# Nanobody replacements against a phage tail assembly chaperone

The target is a phage tail assembly chaperone from Pseudomonadota, possibly a single domain of it: MNYKSLLKPNSAPTEIPALGQKVFVRRLSSTELDDYLKAIDRETDNDKLNVLGIELFLGALVNEDGSKPKKTDLPTVAELLAVHAPGDLKEAVMDVQRNSYGTLETARKN

The starting nanobody, numbered sequentially along its chain, is: QVQLQESGGGLVQPGGSLRLSCAASGTKIEFNVMGWYRQAPGKERELVASINPVGKIKYAESVEGRFTISRDNVKNTLYLQMNSLKPEDTAMYYCRDLISGSWGQGTQVTVSS

In silico complex, binder last:
Amino acid sequence: MNYKSLLKPNSAPTEIPALGQKVFVRRLSSTELDDYLKAIDRETDNDKLNVLGIELFLGALVNEDGSKPKKTDLPTVAELLAVHAPGDLKEAVMDVQRNSYGTLETARKN
Amino acid sequence: QVQLQESGGGLVQPGGSLRLSCAASGTKIEFNVMGWYRQAPGKERELVASINPVGKIKYAESVEGRFTISRDNVKNTLYLQMNSLKPEDTAMYYCRDLISGSWGQGTQVTVSS
Repeated sequence: MNYKSLLKPNSAPTEIPALGQKVFVRRLSSTELDDYLKAIDRETDNDKLNVLGIELFLGALVNEDGSKPKKTDLPTVAELLAVHAPGDLKEAVMDVQRNSYGTLETARKN
Repeated sequence: QVQLQESGGGLVQPGGSLRLSCAASGTKIEFNVMGWYRQAPGKERELVASINPVGKIKYAESVEGRFTISRDNVKNTLYLQMNSLKPEDTAMYYCRDLISGSWGQGTQVTVSS
């Protein structure tokens, strides 16, 4: 058995509500989450913190079949900032993290 | 809204121990990445310890082996057990929910003879 096959992390996407519609997200890897936490730990500029969070959310989006969306099918950070309230963007960023830690459904019910 | 309230700071001699507590409301610490930070005068704030929802714990190198992060999910309270305290550990200690970004108001720890 070649256990390097475990490096193919194609788990089924999760459908969540975000920013007024239903989207599909993957679970972010341990390295992706740790890198994000390091980046926000060192950053003091609120505008840059918001950008880092929205980039994390966008990086978690997948098609329903789990494939990577075409770049032309994704909005930019600037486009999202232009149309969505700060609280809605923050909730989307929090939800992709909680989905990745396996706590999203429990956090939403409580 | 997330609210975090630290307690348990104080004055202690070198080699002594303290246990800090962080009572949380508006969030369940069990489902979030929780951390302790500290800031000494004239220095940048630094991460001391964190615990994620699956129980993965990280420590700053300077405190590893001396400090222990833990949580009580029933009381919704985060703890930092601080043993073998050194003058270098003197700082304001803050609790943080790293997913929401919320901070507590801090509790002072002073290690002095």

All structures and binding outcomes here are computational predictions, and none has been measured in the lab.

## 1. What happens with F31D and R96H?

In the parent, our best design so far, F31 in CDR1 rests against target T103 and T106, with a backbone hydrogen bond to T103. R96 in CDR3 grazes target D41.

The predicted effect is neutral, so the parent stays. D31 keeps those contacts, H96 has no steady partner, and binder V33 gains contact with target L37. An aromatic ring seems unnecessary at position 31.

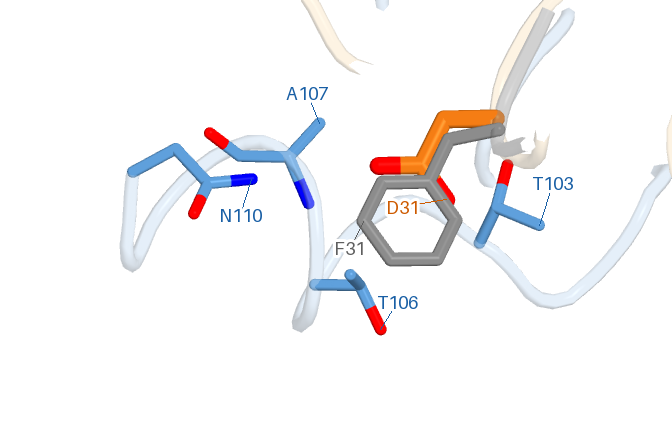
F31D beside target T103, T106, A107 and N110, with the old side chain gray, the new one orange and target residues blue. Each close-up shows one of several predicted models, with close polar atoms joined by dashes; the description keeps to bonds found in a majority of the models.

## 2. How do N32R and S100L fare?

N32 in CDR1 hydrogen-bonds to target R98. S100 in CDR3 lies against target M94, and its backbone bonds to target K90.

This mutant is predicted to destabilize the complex severely, and no reliable binding arrangement emerges. Arginine might repel target R98, or leucine might crowd M94, but the pair cannot be separated.

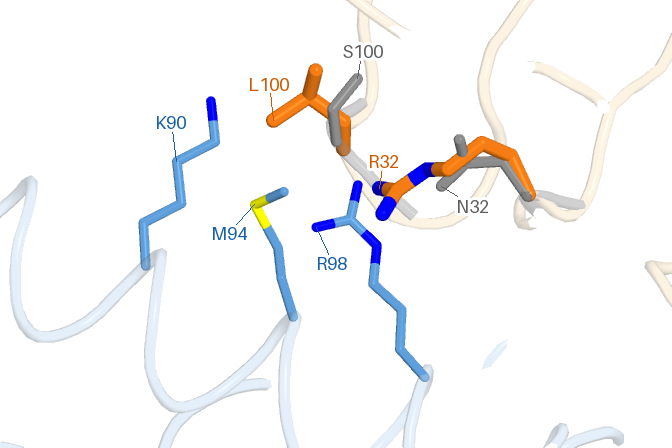
S100L and N32R laid onto the parent's pose, near target K90, M94 and R98.

## 3. What do P53W and K58D do?

Both sit in CDR2, where P53 nestles against target Y101 and T103, and K58 forms a salt bridge with target D34.

The predicted effect is negative, and the mutant's placement is uncertain. Aspartate would face a like charge at D34, while tryptophan may be too large for proline's spot. Either could be responsible.

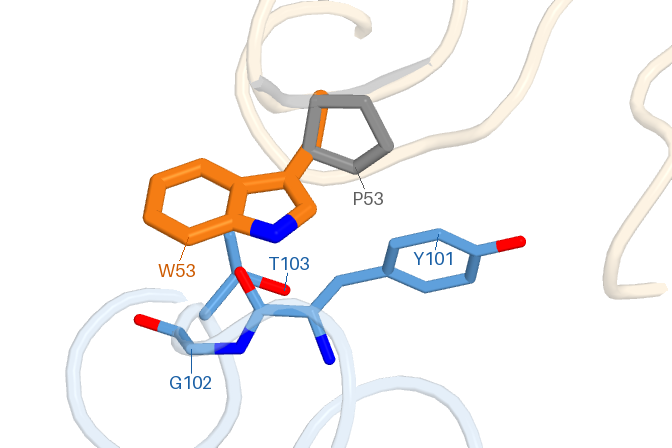
P53W laid onto the parent's pose, beside target Y101, G102 and T103.

## 4. What comes of F31L with V33T?

In CDR1, F31 contacts target T103 and T106, while V33 leans on target Y101.

Together the replacements are predicted to destabilize the complex. L31 adds target A107 but loses the backbone bond to T103. T33 only brushes target L37 and Y101, and binder I99 loses target Q97. A polar hydroxyl may suit this hydrophobic patch less than valine's methyl, though V33T is not tested alone.

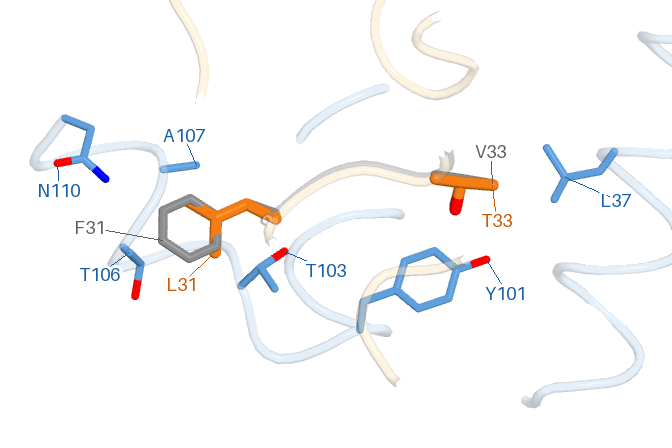
F31L and V33T among target L37, Y101, T103, T106 and A107.

## 5. How does K28L play out?

K28 in CDR1 lies against N110, the target's C-terminal residue.

Here the predicted effect is negative. L28 still touches N110, and binder V33 gains target L37, so the contacts do not explain the decline. A polar side chain may simply suit this chain end better.

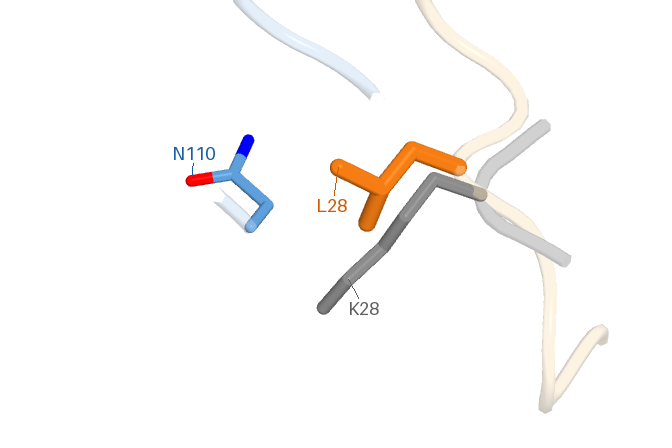
K28L next to target N110.

## 6. What about P53Y and I99E?

P53 in CDR2 meets target Y101 and T103. I99 in CDR3 fits against target M94, Q97 and Y101.

The predicted effect is strongly negative, leaving no trustworthy pose. Glutamate brings a charge into largely nonpolar packing, which is probably costly, and tyrosine may overfill position 53.

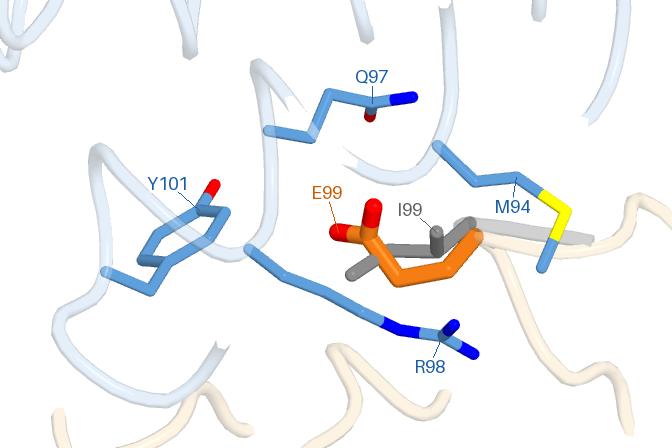
I99E laid onto the parent's pose, among target M94, Q97, R98 and Y101.

## 7. What does K56S do?

K56 in CDR2 forms a salt bridge with target D34, as its neighbor K58 does.

This replacement is predicted to stabilize the complex, and the mutant becomes the parent. S56 makes no lasting target contact, so no new interaction accounts for the gain. Perhaps K58 is enough for D34, and a second lysine adds mostly crowding and repulsion.

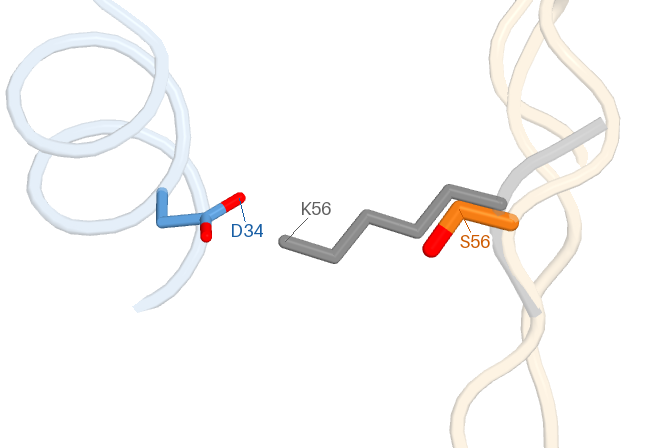
K56S near target D34.

## 8. How do E30R and I57L turn out?

Neither E30 in CDR1 nor I57 in CDR2 touches the target consistently.

The pair is predicted to destabilize the complex. The new residues also lack steady partners, so contacts offer no explanation. E30R reverses a charge, a more drastic change than swapping isoleucine for leucine, but this mutant cannot assign the blame.

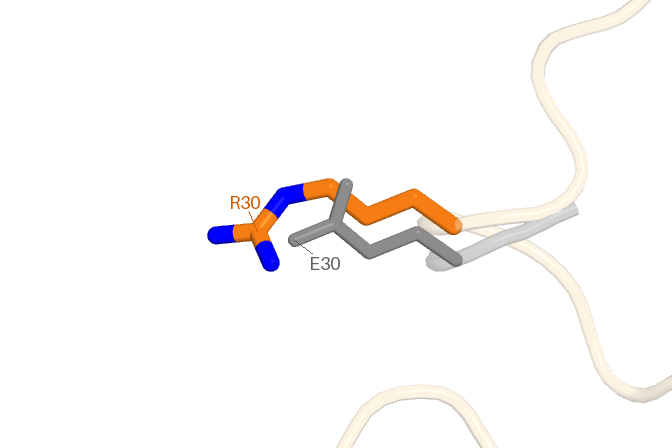
E30R, with no target residue close enough to be drawn.

## 9. What follows from I99L and S100V?

In CDR3, I99 contacts target M94, Q97 and Y101. S100 touches target M94 and bonds through its backbone to K90.

The predicted effect is negative. L99 trades target Y101 for R98 and adds a backbone bond to Q97, while V100 keeps M94 but loses the K90 bond. Elsewhere, binder E44 gains a salt bridge to target R42, binder R96 bonds to the backbone of target I40, and F31 loses its bond to target T103. The lost interactions apparently matter more than the new ones.

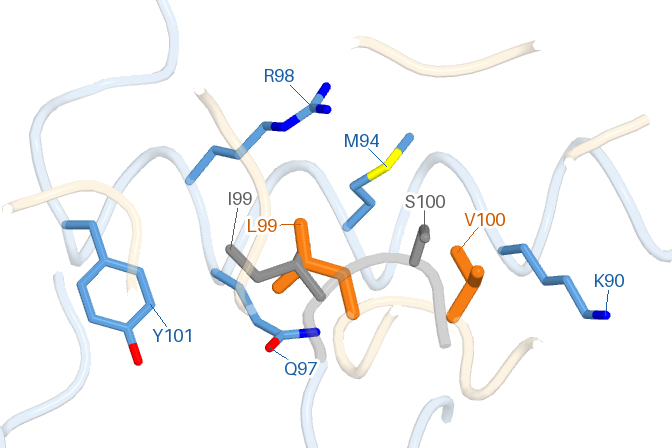
I99L and S100V beside target K90, M94, Q97, R98 and Y101.

## 10. What happens with G26N and L98E?

G26 in CDR1 has no regular partner, and L98 in CDR3 rests on target L37.

Predicted stability is about unchanged, and the parent is kept. The nanobody docks differently, however, with N26 skimming target L37 and D41, and E98 skimming T103 and N110. The result therefore does not show that glutamate fits leucine's original site.

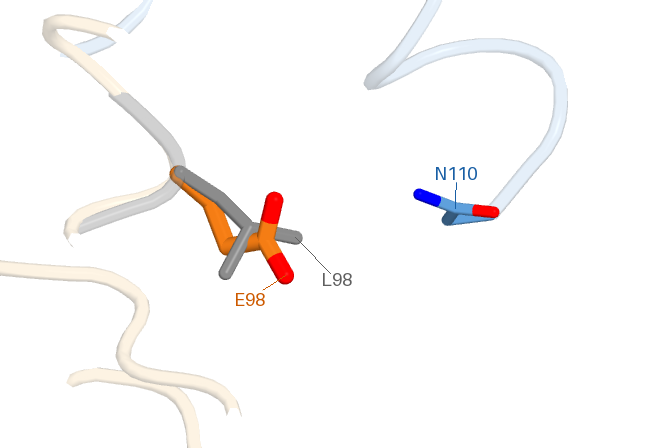
L98E near target N110, with the parent laid onto the mutant's pose.

## 11. How does R96N fare?

In the current parent, R96 in CDR3 lightly touches target I40 and D41.

A large destabilization of the complex is predicted, with no dependable pose. Such light contacts hardly explain this, and histidine was tolerated here in mutant 1. Asparagine may be a poor support for CDR3, or less suited than either residue to the acidic D41 nearby.

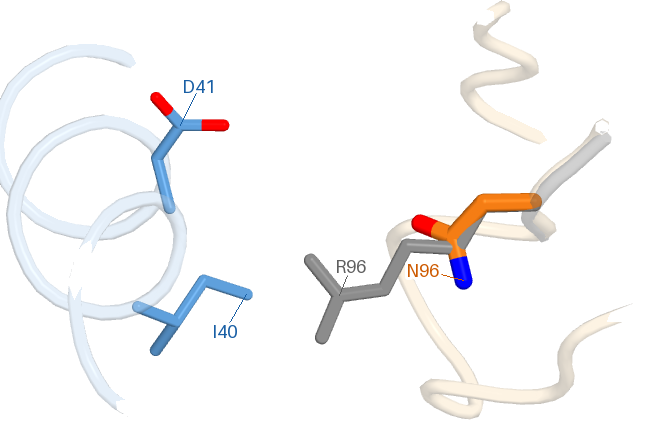
R96N laid onto the parent's pose, near target I40 and D41.

## 12. What do K28D and N32S do?

In CDR1, K28 touches target N110, and N32 hydrogen-bonds to target R98.

The predicted effect is neutral, and neither replacement is carried forward. D28 stays against N110 and adds a hydrogen bond, while S32 has no steady contact. Either the new bond offsets the lost one, or neither matters much.

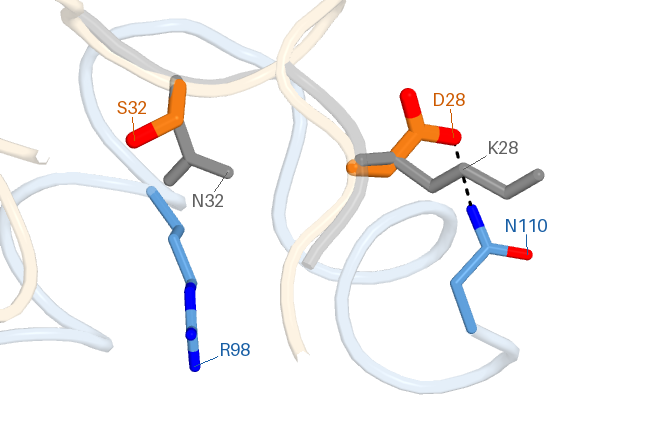
K28D and N32S with target N110 and R98.

## 13. What comes of V54N and G101L?

V54 in CDR2 just reaches target Y101. The binder's own G101, in CDR3, makes no consistent contact.

The mutant is predicted to stabilize the complex and takes over as parent. L101 settles against target I40 and L49, while N54 has no steady partner. Leucine covering a hydrophobic patch that glycine cannot reach is a plausible reason, although V54N may contribute.

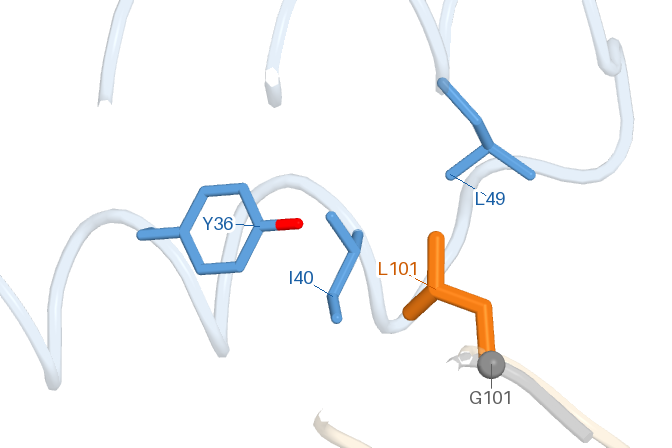
G101L beside target Y36, I40 and L49.

## 14. How do N32W and V33F play out?

In this parent's CDR1, N32 only grazes target R98, and V33 sits against target Y101.

The predicted effect is sharply negative, and the nanobody finds no convincing placement. Adjacent aromatic side chains probably need more room than this surface offers, though one alone might cause the trouble.

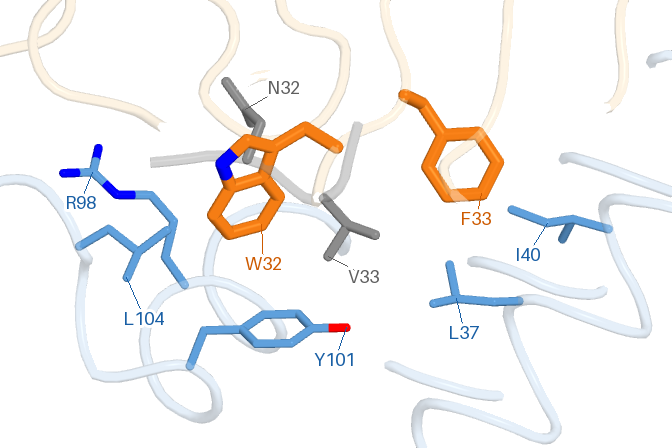
N32W and V33F near target L37, I40, R98, Y101 and L104.

## 15. What about F31R and I99E?

F31 in CDR1 now contacts target T103, T106 and A107, with its backbone bonded to T103. I99 in CDR3 still meets target M94, Q97 and Y101.

These replacements are predicted to destabilize the complex greatly, and the pose is unresolved. I99E also appeared in mutant 6 with the same result, making a charge at position 99 the leading suspect without clearing F31R.

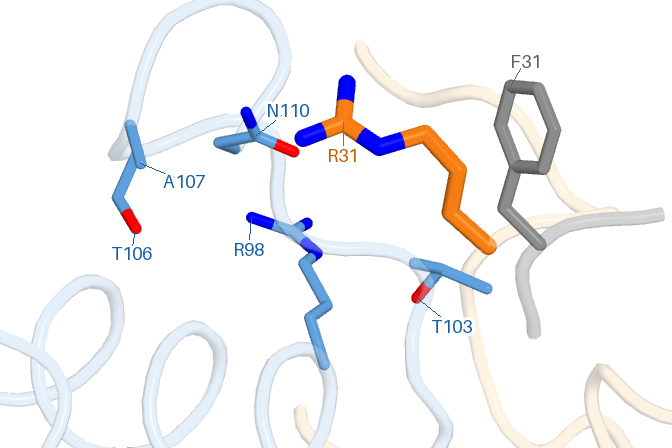
F31R near target R98, T103, T106, A107 and N110.

## 16. What happens with F31L and S100T?

F31 lies along target T103, T106 and A107. S100 touches target M94, and its backbone bonds to target K90.

The predicted effect is positive, making this the new parent. L31 keeps the packing but not the backbone bond to T103, and T100 retains both of serine's interactions. Threonine may add a little bulk against M94 while keeping a hydroxyl that valine lacks, but the credit belongs to the pair. The result also points toward V33T as the problem in mutant 4.

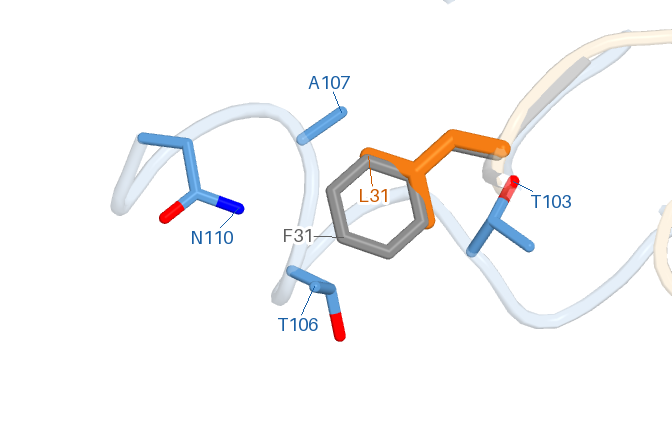
F31L beside target T103, T106, A107 and N110.

## 17. How do L98Y and T100W turn out?

In CDR3, L98 rests on target L37, while T100 contacts target M94 and K90.

The complex is predicted to be heavily destabilized, with no credible pose. Both new rings could crowd the target's helices. Alongside S100L in mutant 2, this suggests limited room at position 100, although neither test isolates it.

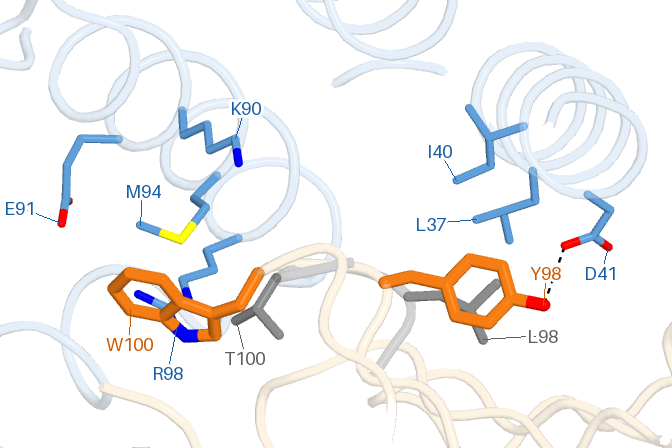
L98Y and T100W near target L37, I40, D41, K90, M94 and R98.

## 18. What does E30R do by itself?

E30 in CDR1 still has no steady target partner.

On its own, this replacement has a strongly negative predicted effect. R30 has no steady partner either, and binder L31 even gains a backbone bond to target T103, so contacts do not explain the loss. Longer-range electrostatics or the shape of CDR1 may be involved, which could also account for mutant 8.

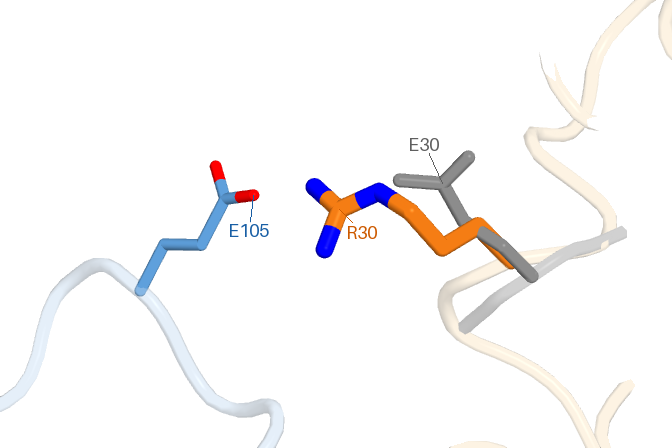
E30R with target E105.

## 19. What follows from N32S and S56V?

N32 in CDR1 brushes target R98, while S56 in CDR2 has no lasting contact.

This mutant is predicted to stabilize the complex and replaces the parent. Neither new residue touches the target steadily, so the cause is unclear. Serine may ease crowding near R98, or valine may steady CDR2.

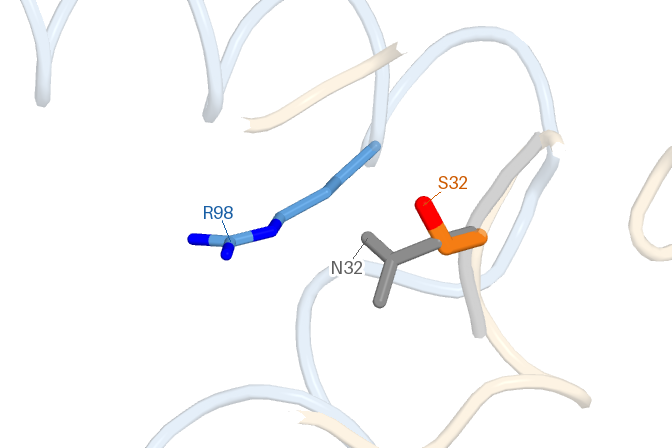
N32S near target R98.

## What does this target want from a binder?

The best design overall is mutant 19, which carries F31L, N32S, V54N, K56V, S100T and G101L relative to the start: QVQLQESGGGLVQPGGSLRLSCAASGTKIELSVMGWYRQAPGKERELVASINPNGVIKYAESVEGRFTISRDNVKNTLYLQMNSLKPEDTAMYYCRDLITLSWGQGTQVTVSS

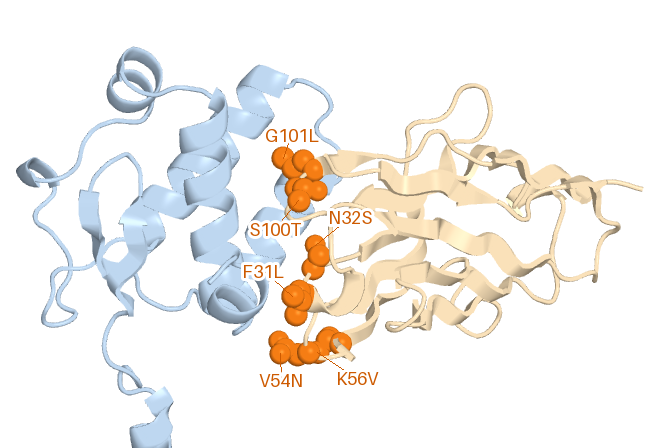
The whole final complex, with the target pale blue, the binder pale orange and side chains that differ from the start as orange spheres.

Its interface is modelled with confidence, and its predicted binding is far better than the starting nanobody's.

The predictions favor modestly sized, mostly hydrophobic side chains against the target's helices. Binder V33, N52, P53 and I99 gather around target Y101, with I99 also reaching M94 and Q97. Binder L98 covers target L37, and L31 lies along target T103, T106 and A107. Position 100 appears to suit a small hydroxyl-bearing residue, touching target M94 while its backbone bonds to K90. Leucine at binder position 101 arrived with a gain, but its packing on target I40 and L49 is not a steady feature of the final model.

Polar interactions complete the modelled interface. Binder K58 and E44 form salt bridges with target D34 and R42, respectively, and framework Y37 hydrogen-bonds to target D41. Binder R96 bonds to the backbone of target I40, and N54 to that of Y101. At positions 32 and 56, the predictions favor small side chains, even without target contacts.

The clearest things to avoid, each predicted to hurt on its own, are K28L, E30R and R96N. Evidence from paired replacements also argues against glutamate at 99, aspartate at 58, threonine at 33, and bulky residues at 32, 33, 53, 98 and 100.